Interviewer: The target is large ribosomal subunit protein bL21 from Corynebacterium aurimucosum: MYAIVKTGGKQYKVAEGDLVKVEKIEGEPGSSVALTPVLLVDGATVKSKAADLEKVSVSAEIVEQGKGPKIDILKYKNKTGYKRRLGHRQPVTTLKITGIK

The starting antibody Fv, with heavy (HC) and light (LC) chains each numbered sequentially, is: VH: EVKLQQSGAELVKPGASVKLSCTASGFTVTDDLIHWVKQRPGQGLEWIGRIYREFGNIKYDPKFQGKATITVDMYSNIAYLRLTSLTSEDTAVYYCGRRTAETGLDLWGAGTTVTVSS VL: DIELTQSPSSVPVTLGESVSISCRSSTSLVLPGVEIQLYWFLQRPGQSPQLLIYYASNRASGVSDRFSGSGSGTDFTLRISRVEAGDFGVYYCLQTSYAPYTFGSGTKLEIK

Computed backbone of the complex, before any changes:
């Protein structure tokens, strides 16, 4: 069984027990998060309509607040060309999926 | 069954250190949050800090920075609280508790009494 | 640091009565998409704390339906109906929305 959830404008395929890195969700490690399902697949059963998904709950736990992979952001400022490499890492939240339905 | 077994009472001298243990049974100590809580005689509960999973994510109340150190040993399945430079202010019962995302802080040890006497 | 103010600090109660205990947070505990990190505990004399309510309104496993929690934001209430002898002790709220985590000052429920 798995679900597709939407958070932070992105979609993620999740199953119970998965560790998933998502766009930052404010909260302390150990906090419970409700994720919005857009699809549930359970064997031959598929739920995709909003009315069917109202009864579906996807729960997760915040495991870690951190940064994603380091990326180099090239900035051109005041005609300095490739002058500034910003060591930038997007804020991400690591979730553990604790339950689906 | 799941439980937290805390070490026995400690009688210690001012200025000494003590290391309290909290042994997990029925779950792996690094799978959930382990909290440490202090309660002085006749007083309320004070959160000391918590350690989360094998990620080494540790957070303390600033009041306990430098006083308390929380560790886990995943091979023995024990969480520890070390207290240093003990004073009479450290005389208290110290609890460990497990928190899960499903039910919160539902499992507590029985507490360890630390008495600091001159 | 978030301050949790409990009221009353103590309340004498006759067996069979109902009582409400308040916990007020200095700032909102609501975070979008996150369960409210507000808990209620009972500590009976000589015992470790027992979880009663998690996430403001959910009863912990094995806790009587005489206990109910309500509230959101900054104001939270624990209601105890038909108080029994086992209900006497000190009640604490706890927030874990923001570190450092903080307990309320406690409300002592005592026999009248």
């Amino acid at each position: 069984m798995y679900a597709i959830v939407k958070t932070g404008g992105k979609q993620y395929k999740v199953a119970e027990g998965d560790l998933v890195k998502v766009e930052k969700i404010e909260g302390e490690p150990g906090s419970s998060v409700a994720l919005t399902p857009v699809l549930l697949v359970d064997g031959a059963t598929v739920k995709s309509k909003a009315a069917d998904l109202e009864k579906v709950s996807v729960s997760a736990e915040i495991v870690e607040q951190g940064k994603g992979p380091k990326i180099d952001i090239l900035k051109y400022k005041n005609k300095t060309g490739y002058k500034r490499r910003l060591g930038h890492r997007q804020p991400v939240t690591t979730l553990k999926i604790t339950g689906i339905k | 069954e799941v439980k937290l077994q805390q070490s026995g009472a400690e009688l210690v001298k001012p200025g000494a250190s003590v290391k309290l243990s909290c042994t997990a049974s029925g779950f792996t100590v690094t799978d959930d949050l382990i909290h440490w809580v202090k309660q002085r005689p006749g007083q309320g509960l004070e959160w000391i800090g918590r350690i989360y999973r094998e990620f080494g994510n540790i957070k303390y109340d600033p009041k306990f920075q430098g006083k308390a150190t929380i560790t886990v040993d995943m091979y023995s399945n024990i969480a520890y609280l070390r207290l240093t430079s003990l004073t009479s202010e450290d005389t208290a019962v110290y609890y460990c508790g497990r928190r899960t995302a499903e039910t919160g802080l539902d499992l507590w040890g029985a507490g360890t009494t630390v008495t600091v006497s001159s | 640091d978030i301050e949790l103010t409990q009221s009353p600090s103590s309340v004498p109660v006759t067996l069979g009565e109902s009582v409400s205990i308040s916990c007020r947070s200095s700032t909102s505990l609501v975070l979008p998409g996150v369960e409210i990190q507000l808990y209620w505990f009972l500590q009976r004399p000589g015992q470790s704390p027992q979880l009663l309510i998690y996430y403001a309104s959910n009863r912990a496993s094995g806790v009587s339906d005489r206990f109910s929690g309500s509230g959101s934001g900054t104001d939270f209430t624990l209601r105890i109906s038909r108080v029994e002898a086992g209900d006497f002790g000190v009640y604490y709220c706890l927030q874990t929305s923001y570190a450092p985590y903080t307990f309320g000052s406690g409300t002592k429920l005592e026999i009248k």

All structures and mutation effects here are computed predictions, not measurements.

The first round makes LC Gly33Met and LC Thr96Arg. What happens?

Designer: LC Gly33 forms a backbone-to-backbone hydrogen bond with target Ala34, and LC Thr96 grazes target Glu28. The pair is predicted to strengthen binding and becomes the reference, the design we build on. LC Met33 keeps the backbone bond and packs against target Ile25, while LC Arg96 only brushes Glu28. The added hydrophobic contact may help, though neither mutation is tested alone.

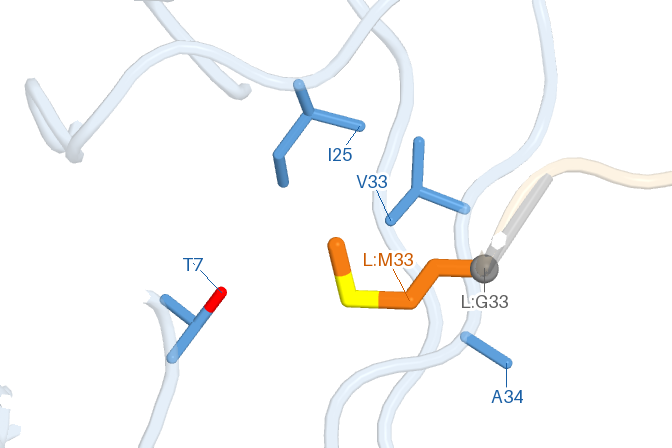
LC Gly33Met beside target Thr7, Ile25, Val33 and Ala34, with the old side chain gray, the new one orange and target residues blue. In every panel, a dashed line is a polar contact in that particular model; some don't hold up in repeat predictions, and the text doesn't count them.

Interviewer: What about HC Tyr52Asn with HC Asn57Leu?

Designer: HC Tyr52 lies against target Pro29, Gly30, Glu61 and Val63, hydrogen-bonding to Glu61, and HC Asn57 bonds to the Val63 backbone. This variant underperforms the reference by a wide margin in silico. HC Leu57 meets target Pro29, Val63 and Glu64, but HC Asn52 holds no lasting contact. Asparagine is probably too short to span the surface that tyrosine covers.

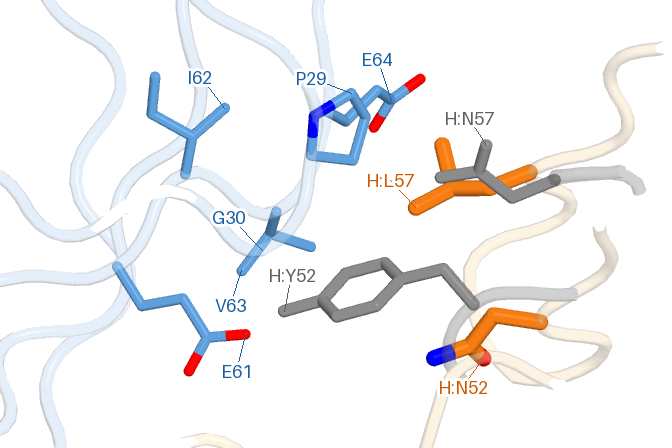
HC Tyr52Asn and HC Asn57Leu with target Pro29, Gly30, Glu61, Val63 and Glu64.

Interviewer: How do HC Arg50Lys and HC Glu102Leu fare?

Designer: HC Arg50 forms a salt bridge with target Glu28, and HC Glu102 skims target Thr98. The combination is computed to be unfavorable and is dropped. HC Lys50 keeps the bridge and bonds to the target Pro29 backbone, and HC Leu102 rests on Thr98. However, LC Tyr101 loses its hydrogen bond to Glu28, so preserving the charge may not preserve the arrangement around that glutamate.

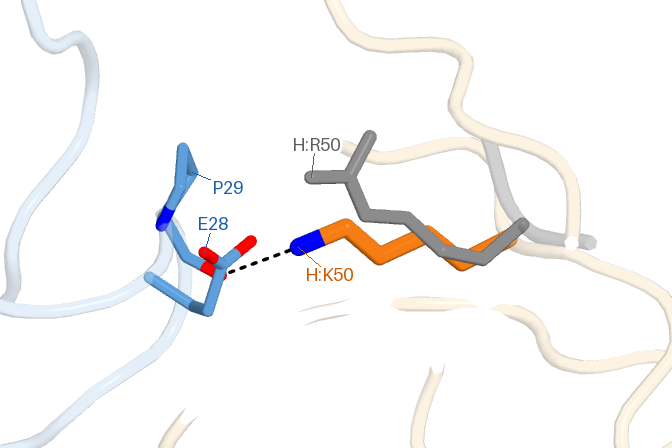
HC Arg50Lys with target Glu28 and Pro29.

Interviewer: And LC Glu35Ile with LC Ser97Leu?

Designer: LC Glu35 sits against target Ser32, their backbones hydrogen-bonded, while LC Ser97 just reaches target Glu28. The mutations are predicted to weaken binding, so the reference stands. LC Ile35 keeps the same contacts, LC Leu97 grazes target Gly27 and Glu28, and LC Tyr55 gains a hydrogen bond to Ser32. These contacts don't explain the decline.

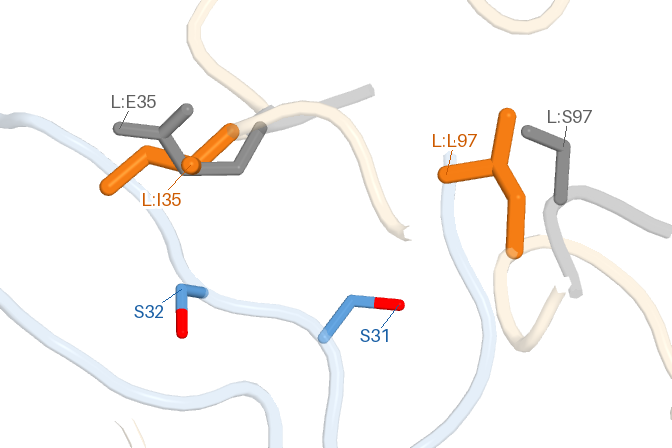
LC Glu35Ile and LC Ser97Leu with target Ser31 and Ser32.

Interviewer: What does HC Arg50Gly do on its own?

Designer: It removes the side chain that bridges to target Glu28. The design underperforms in silico and is set aside. HC Gly50 has no stable contact, and HC Lys59 pairs with Glu28 instead. Apparently another positive charge nearby doesn't fully replace this arginine.

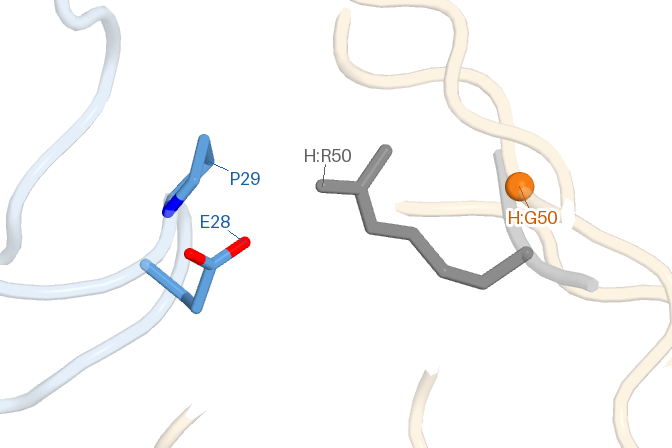
HC Arg50Gly with target Glu28 and Pro29.

Interviewer: Suppose HC Arg50Lys comes with HC Arg53Thr?

Designer: HC Arg50 has its bridge to target Glu28, and HC Arg53 sits near the like charge of target Lys96. Predicted binding weakens sharply, and neither mutation is kept. The antibody can't be placed reliably, so there are no new contacts to interpret. Any relief of charge repulsion seems to be outweighed.

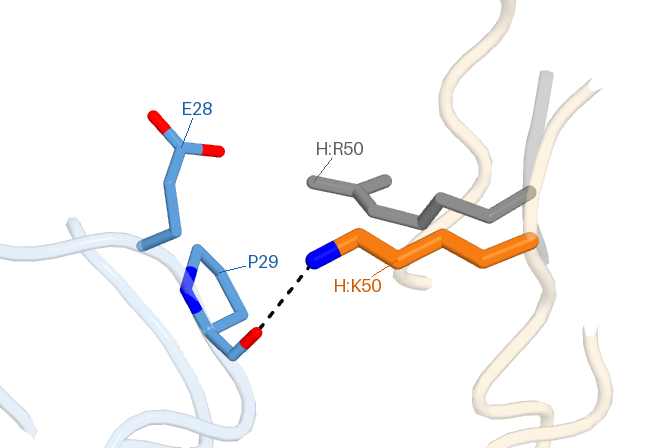
HC Arg50Lys beside target Glu28 and Pro29.

Interviewer: This round combines HC Tyr52Arg, LC Leu31Val and LC Arg96Gly. What comes of it?

Designer: HC Tyr52 covers the target patch around Pro29, Glu61 and Val63, LC Leu31 leans on target Glu26, and LC Arg96 brushes target Glu28. The result is computed to be about neutral, leaving the reference unchanged. HC Arg52 makes a salt bridge with Glu61 and packs against Val63. LC Val31 and LC Gly96 keep their predecessors' contacts, and LC Met33 adds packing with target Val33. Arginine may stand in for tyrosine because it is long enough to reach Glu61.

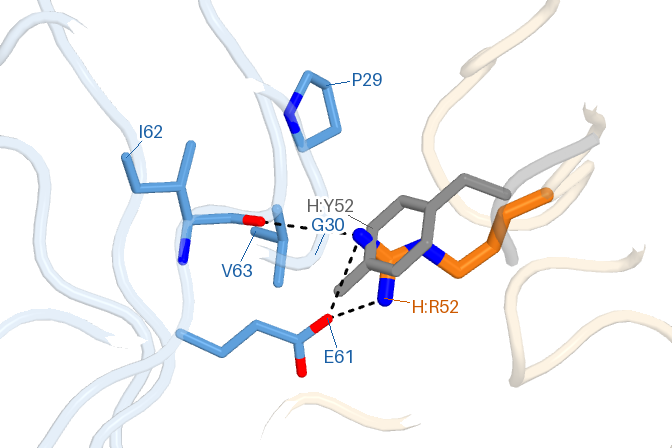
HC Tyr52Arg with target Pro29, Gly30, Glu61, Ile62 and Val63.

Interviewer: What about HC Ala101Tyr, LC Tyr55Met and LC Ala99Lys?

Designer: HC Ala101 nestles against target Glu61, while LC Tyr55 and LC Ala99 lightly touch target Ser32 and Glu28, respectively. The set is computed to be strongly unfavorable and is discarded. No dependable binding geometry emerges. Tyrosine might be too bulky for the alanine's place, but the mutations can't be judged separately.

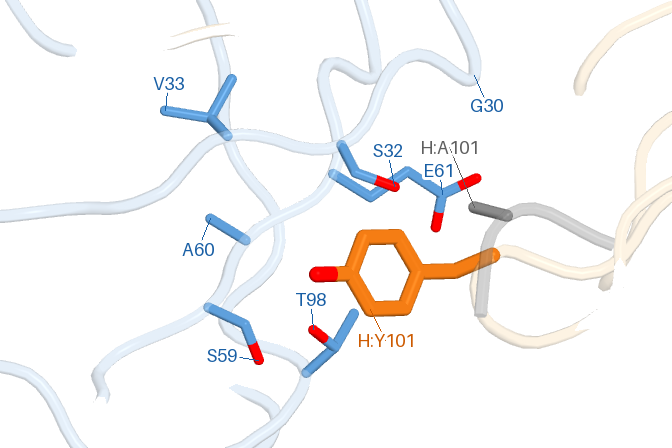
HC Ala101Tyr with target residues including Gly30, Ser32, Glu61 and Thr98.

Interviewer: And LC Leu31Asn, LC Tyr98Phe and LC Tyr101Phe?

Designer: LC Leu31 contacts target Glu26, LC Tyr98 skims target Glu28, and LC Tyr101 both packs against Glu28 and hydrogen-bonds to it. In silico, the variant greatly underperforms the reference, which stays. Its placement is too uncertain to describe. Phenylalanine lacks the hydroxyl that LC Tyr101 offers Glu28, a plausible cause that this round doesn't isolate.

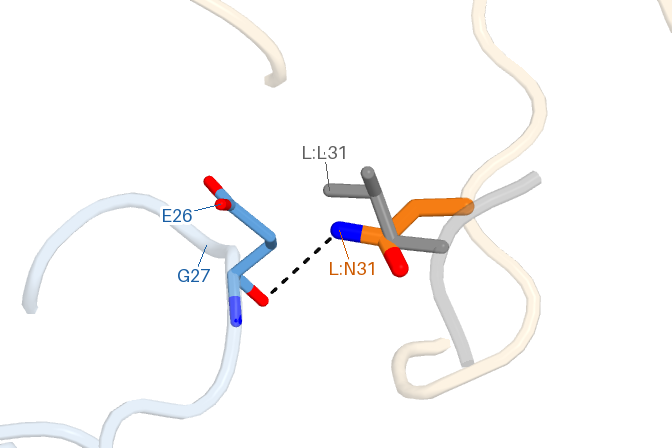
LC Leu31Asn with target Glu26 and Gly27.

Interviewer: How do HC Asn57Ser and HC Ala101Ser compare?

Designer: HC Asn57 bonds to the target Val63 backbone, and HC Ala101 touches target Glu61. Predicted binding is essentially unchanged, so we keep the reference. Neither serine holds a persistent contact, while LC Tyr55 gains a hydrogen bond to target Ser32. Either the lost contacts matter little or that gain offsets them.

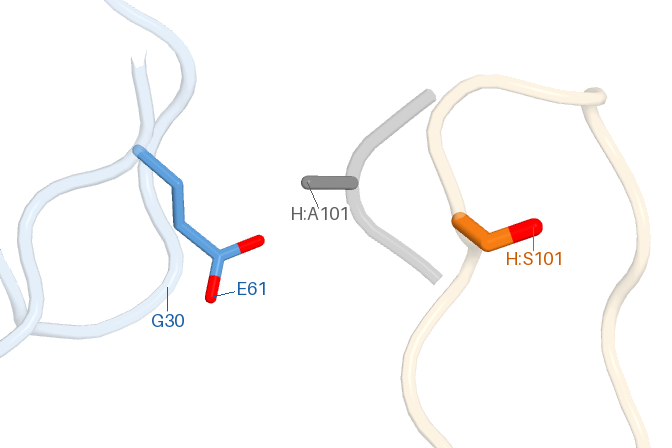
HC Ala101Ser with target Gly30 and Glu61.

Interviewer: What follows from LC Met33Arg with LC Glu35Pro?

Designer: LC Met33 packs against target Ile25 and shares a backbone bond with target Ala34. LC Glu35 both packs and pairs backbones with target Ser32. This design outperforms the reference in silico and replaces it. Those backbone bonds disappear, but LC Arg33 stays on Ile25 and hydrogen-bonds to target Thr7, while LC Pro35 grazes Ser32.

Elsewhere, the HC Ala101 backbone bonds to target Ser32, LC Val34 meets target Ser31, and LC Arg96 bonds to the target Pro29 backbone. Proline restricts backbone shape, so the pair may reseat this light-chain loop in a way that lets other loops engage.

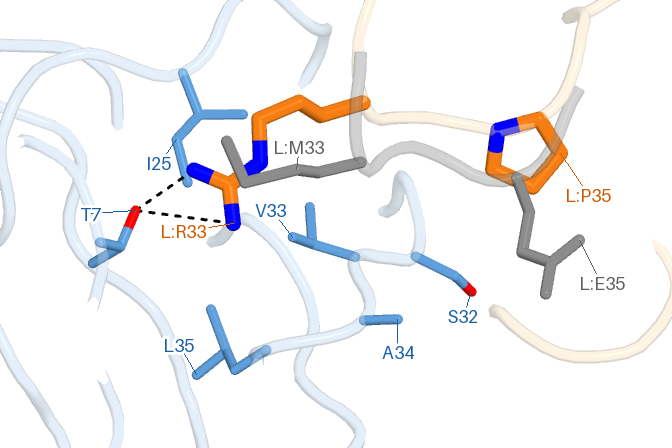
LC Met33Arg and LC Glu35Pro with target Thr7, Ile25 and Ser32 through Leu35.

Interviewer: What does LC Ser97Gly do?

Designer: LC Ser97 has only a glancing contact with target Glu28. The mutation is computed to make little difference and isn't adopted. Glycine touches Glu28 just as lightly, suggesting that the serine hydroxyl contributes little.

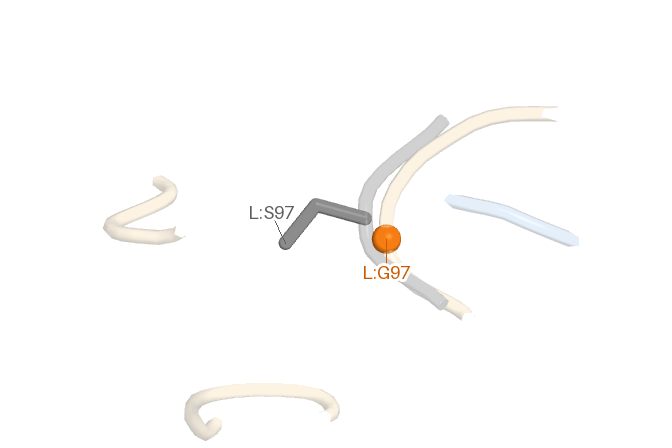
LC Ser97Gly, with no target residue close enough to be drawn.

Interviewer: And LC Ser97Glu?

Designer: We start from the same serine at the edge of target Glu28. This mutation is predicted to weaken binding greatly, so serine stays. LC Glu97 still grazes Glu28, but the recently gained contacts of HC Ala101, LC Val34 and LC Arg96 all vanish. A larger, negative side chain near a target glutamate probably unsettles the surrounding fit.

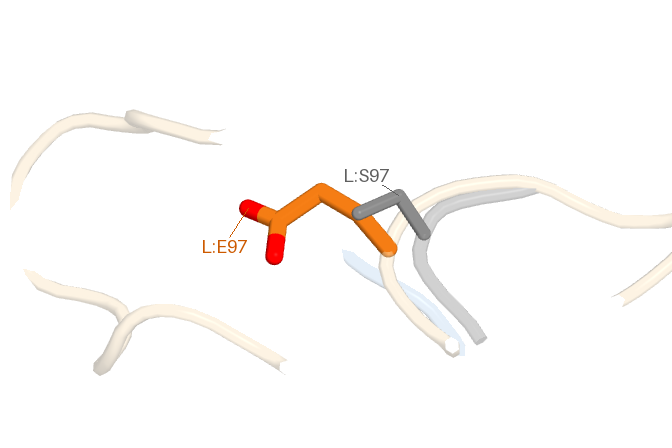
LC Ser97Glu, with no target residue near enough to show.

Interviewer: How about HC Asn57Ala?

Designer: In this reference, HC Asn57 only skims target Pro29, Val63 and Glu64. The variant performs about equally in silico and isn't carried forward. HC Ala57 and HC Leu33 both settle against Pro29. As with serine, a small replacement seems to be tolerated here.

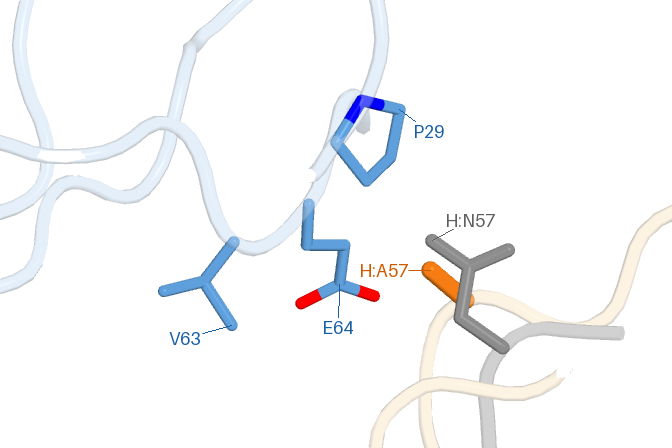
HC Asn57Ala with target Pro29, Val63 and Glu64.

Interviewer: What happens with HC Arg99His?

Designer: HC Arg99 lies against target Gly30 and hydrogen-bonds to its backbone. Histidine is computed to be favorable, giving a new reference. HC His99 itself hardly touches Gly30, but LC Arg96 now bonds to that backbone, and HC Leu33 packs against target Pro29. The shorter side chain may leave room for other residues to approach.

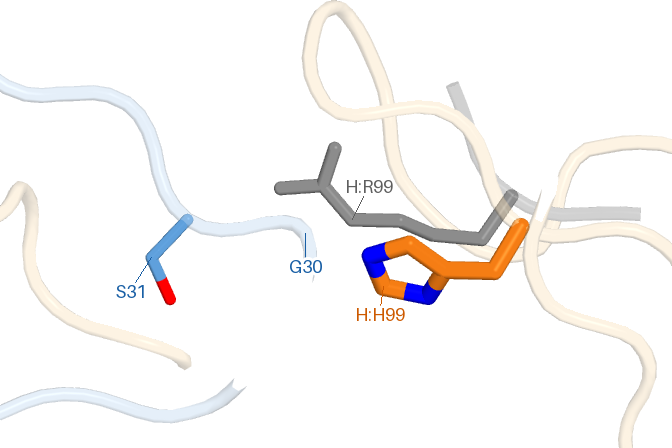
HC Arg99His with target Gly30 and Ser31.

Interviewer: And HC Gly56Asp with LC Leu31Gln and LC Tyr55Trp?

Designer: HC Gly56 has no consistent target contact, LC Leu31 brushes target Glu26 and Gly27, and LC Tyr55 hydrogen-bonds to target Ser32. Together the mutations are predicted to strengthen binding, and all are kept. LC Gln31 packs against Glu26 and LC Trp55 against Ser32, while HC Asp56 remains unengaged.

HC Leu33 leaves target Pro29, but HC Tyr52 gains packing with target Glu61, HC His99 bonds to the target Gly30 backbone, and LC Tyr98 bonds to target Glu26. The benefit may come from a closer fit across several loops, and no single mutation can be credited.

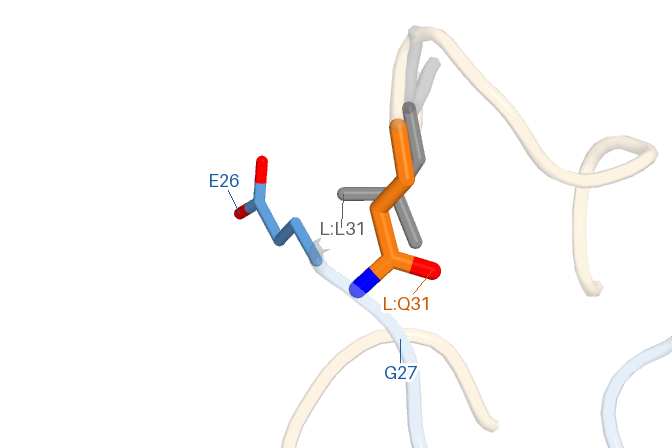
LC Leu31Gln with target Glu26 and Gly27.

Interviewer: Which design comes out best overall?

Designer: That last reference, which far outperforms the start in silico and has a confidently predicted interface. It carries HC Gly56Asp and Arg99His, plus LC Leu31Gln, Gly33Arg, Glu35Pro, Tyr55Trp and Thr96Arg. Its sequence is: VH: EVKLQQSGAELVKPGASVKLSCTASGFTVTDDLIHWVKQRPGQGLEWIGRIYREFDNIKYDPKFQGKATITVDMYSNIAYLRLTSLTSEDTAVYYCGRHTAETGLDLWGAGTTVTVSS VL: DIELTQSPSSVPVTLGESVSISCRSSTSLVQPRVPIQLYWFLQRPGQSPQLLIYWASNRASGVSDRFSGSGSGTDFTLRISRVEAGDFGVYYCLQRSYAPYTFGSGTKLEIK

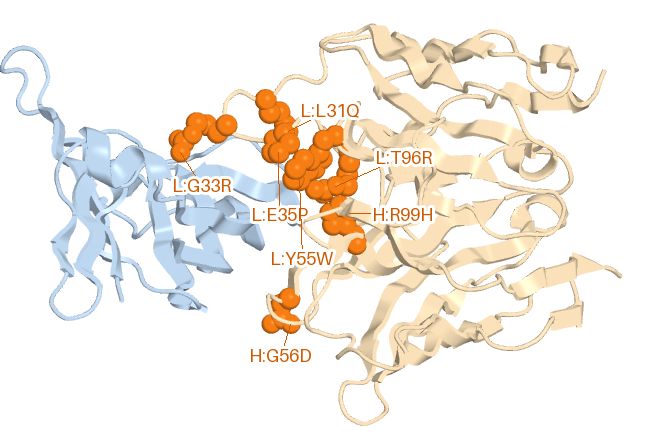
The whole final complex, with the target pale blue, the binder pale orange and side chains that differ from the start as orange spheres.

Interviewer: So what does this target want from a binder?

Designer: The predictions favor hydrogen-bond donors along the target's acidic loop, Ile25 through Gly30. Target Glu28 is served by arginine at HC 50 and tyrosine at LC 101, and target Glu26 by LC Gln31 and LC Tyr98. The loop's backbone takes bonds from LC Arg96 and HC His99, with histidine preferred over arginine at HC 99.

Around that loop, they favor a long, hydrogen-bonding side chain at HC 52 to reach target Glu61 and Val63, with HC Phe55 covering target Leu19 and Val63. LC Arg33 and LC Pro35 are favored as a pair, contacting target Thr7, Ile25 and Ser32. The best design also keeps an aromatic at LC 55 and a small residue at HC 101, though that evidence comes from combined mutations.

The predictions argue against removing HC Arg50 or putting glutamate at LC 97, where small, neutral residues fit. Less certainly, they disfavor lysine at HC 50, a short side chain at HC 52, bulk at HC 101 and loss of the LC Tyr101 hydroxyl.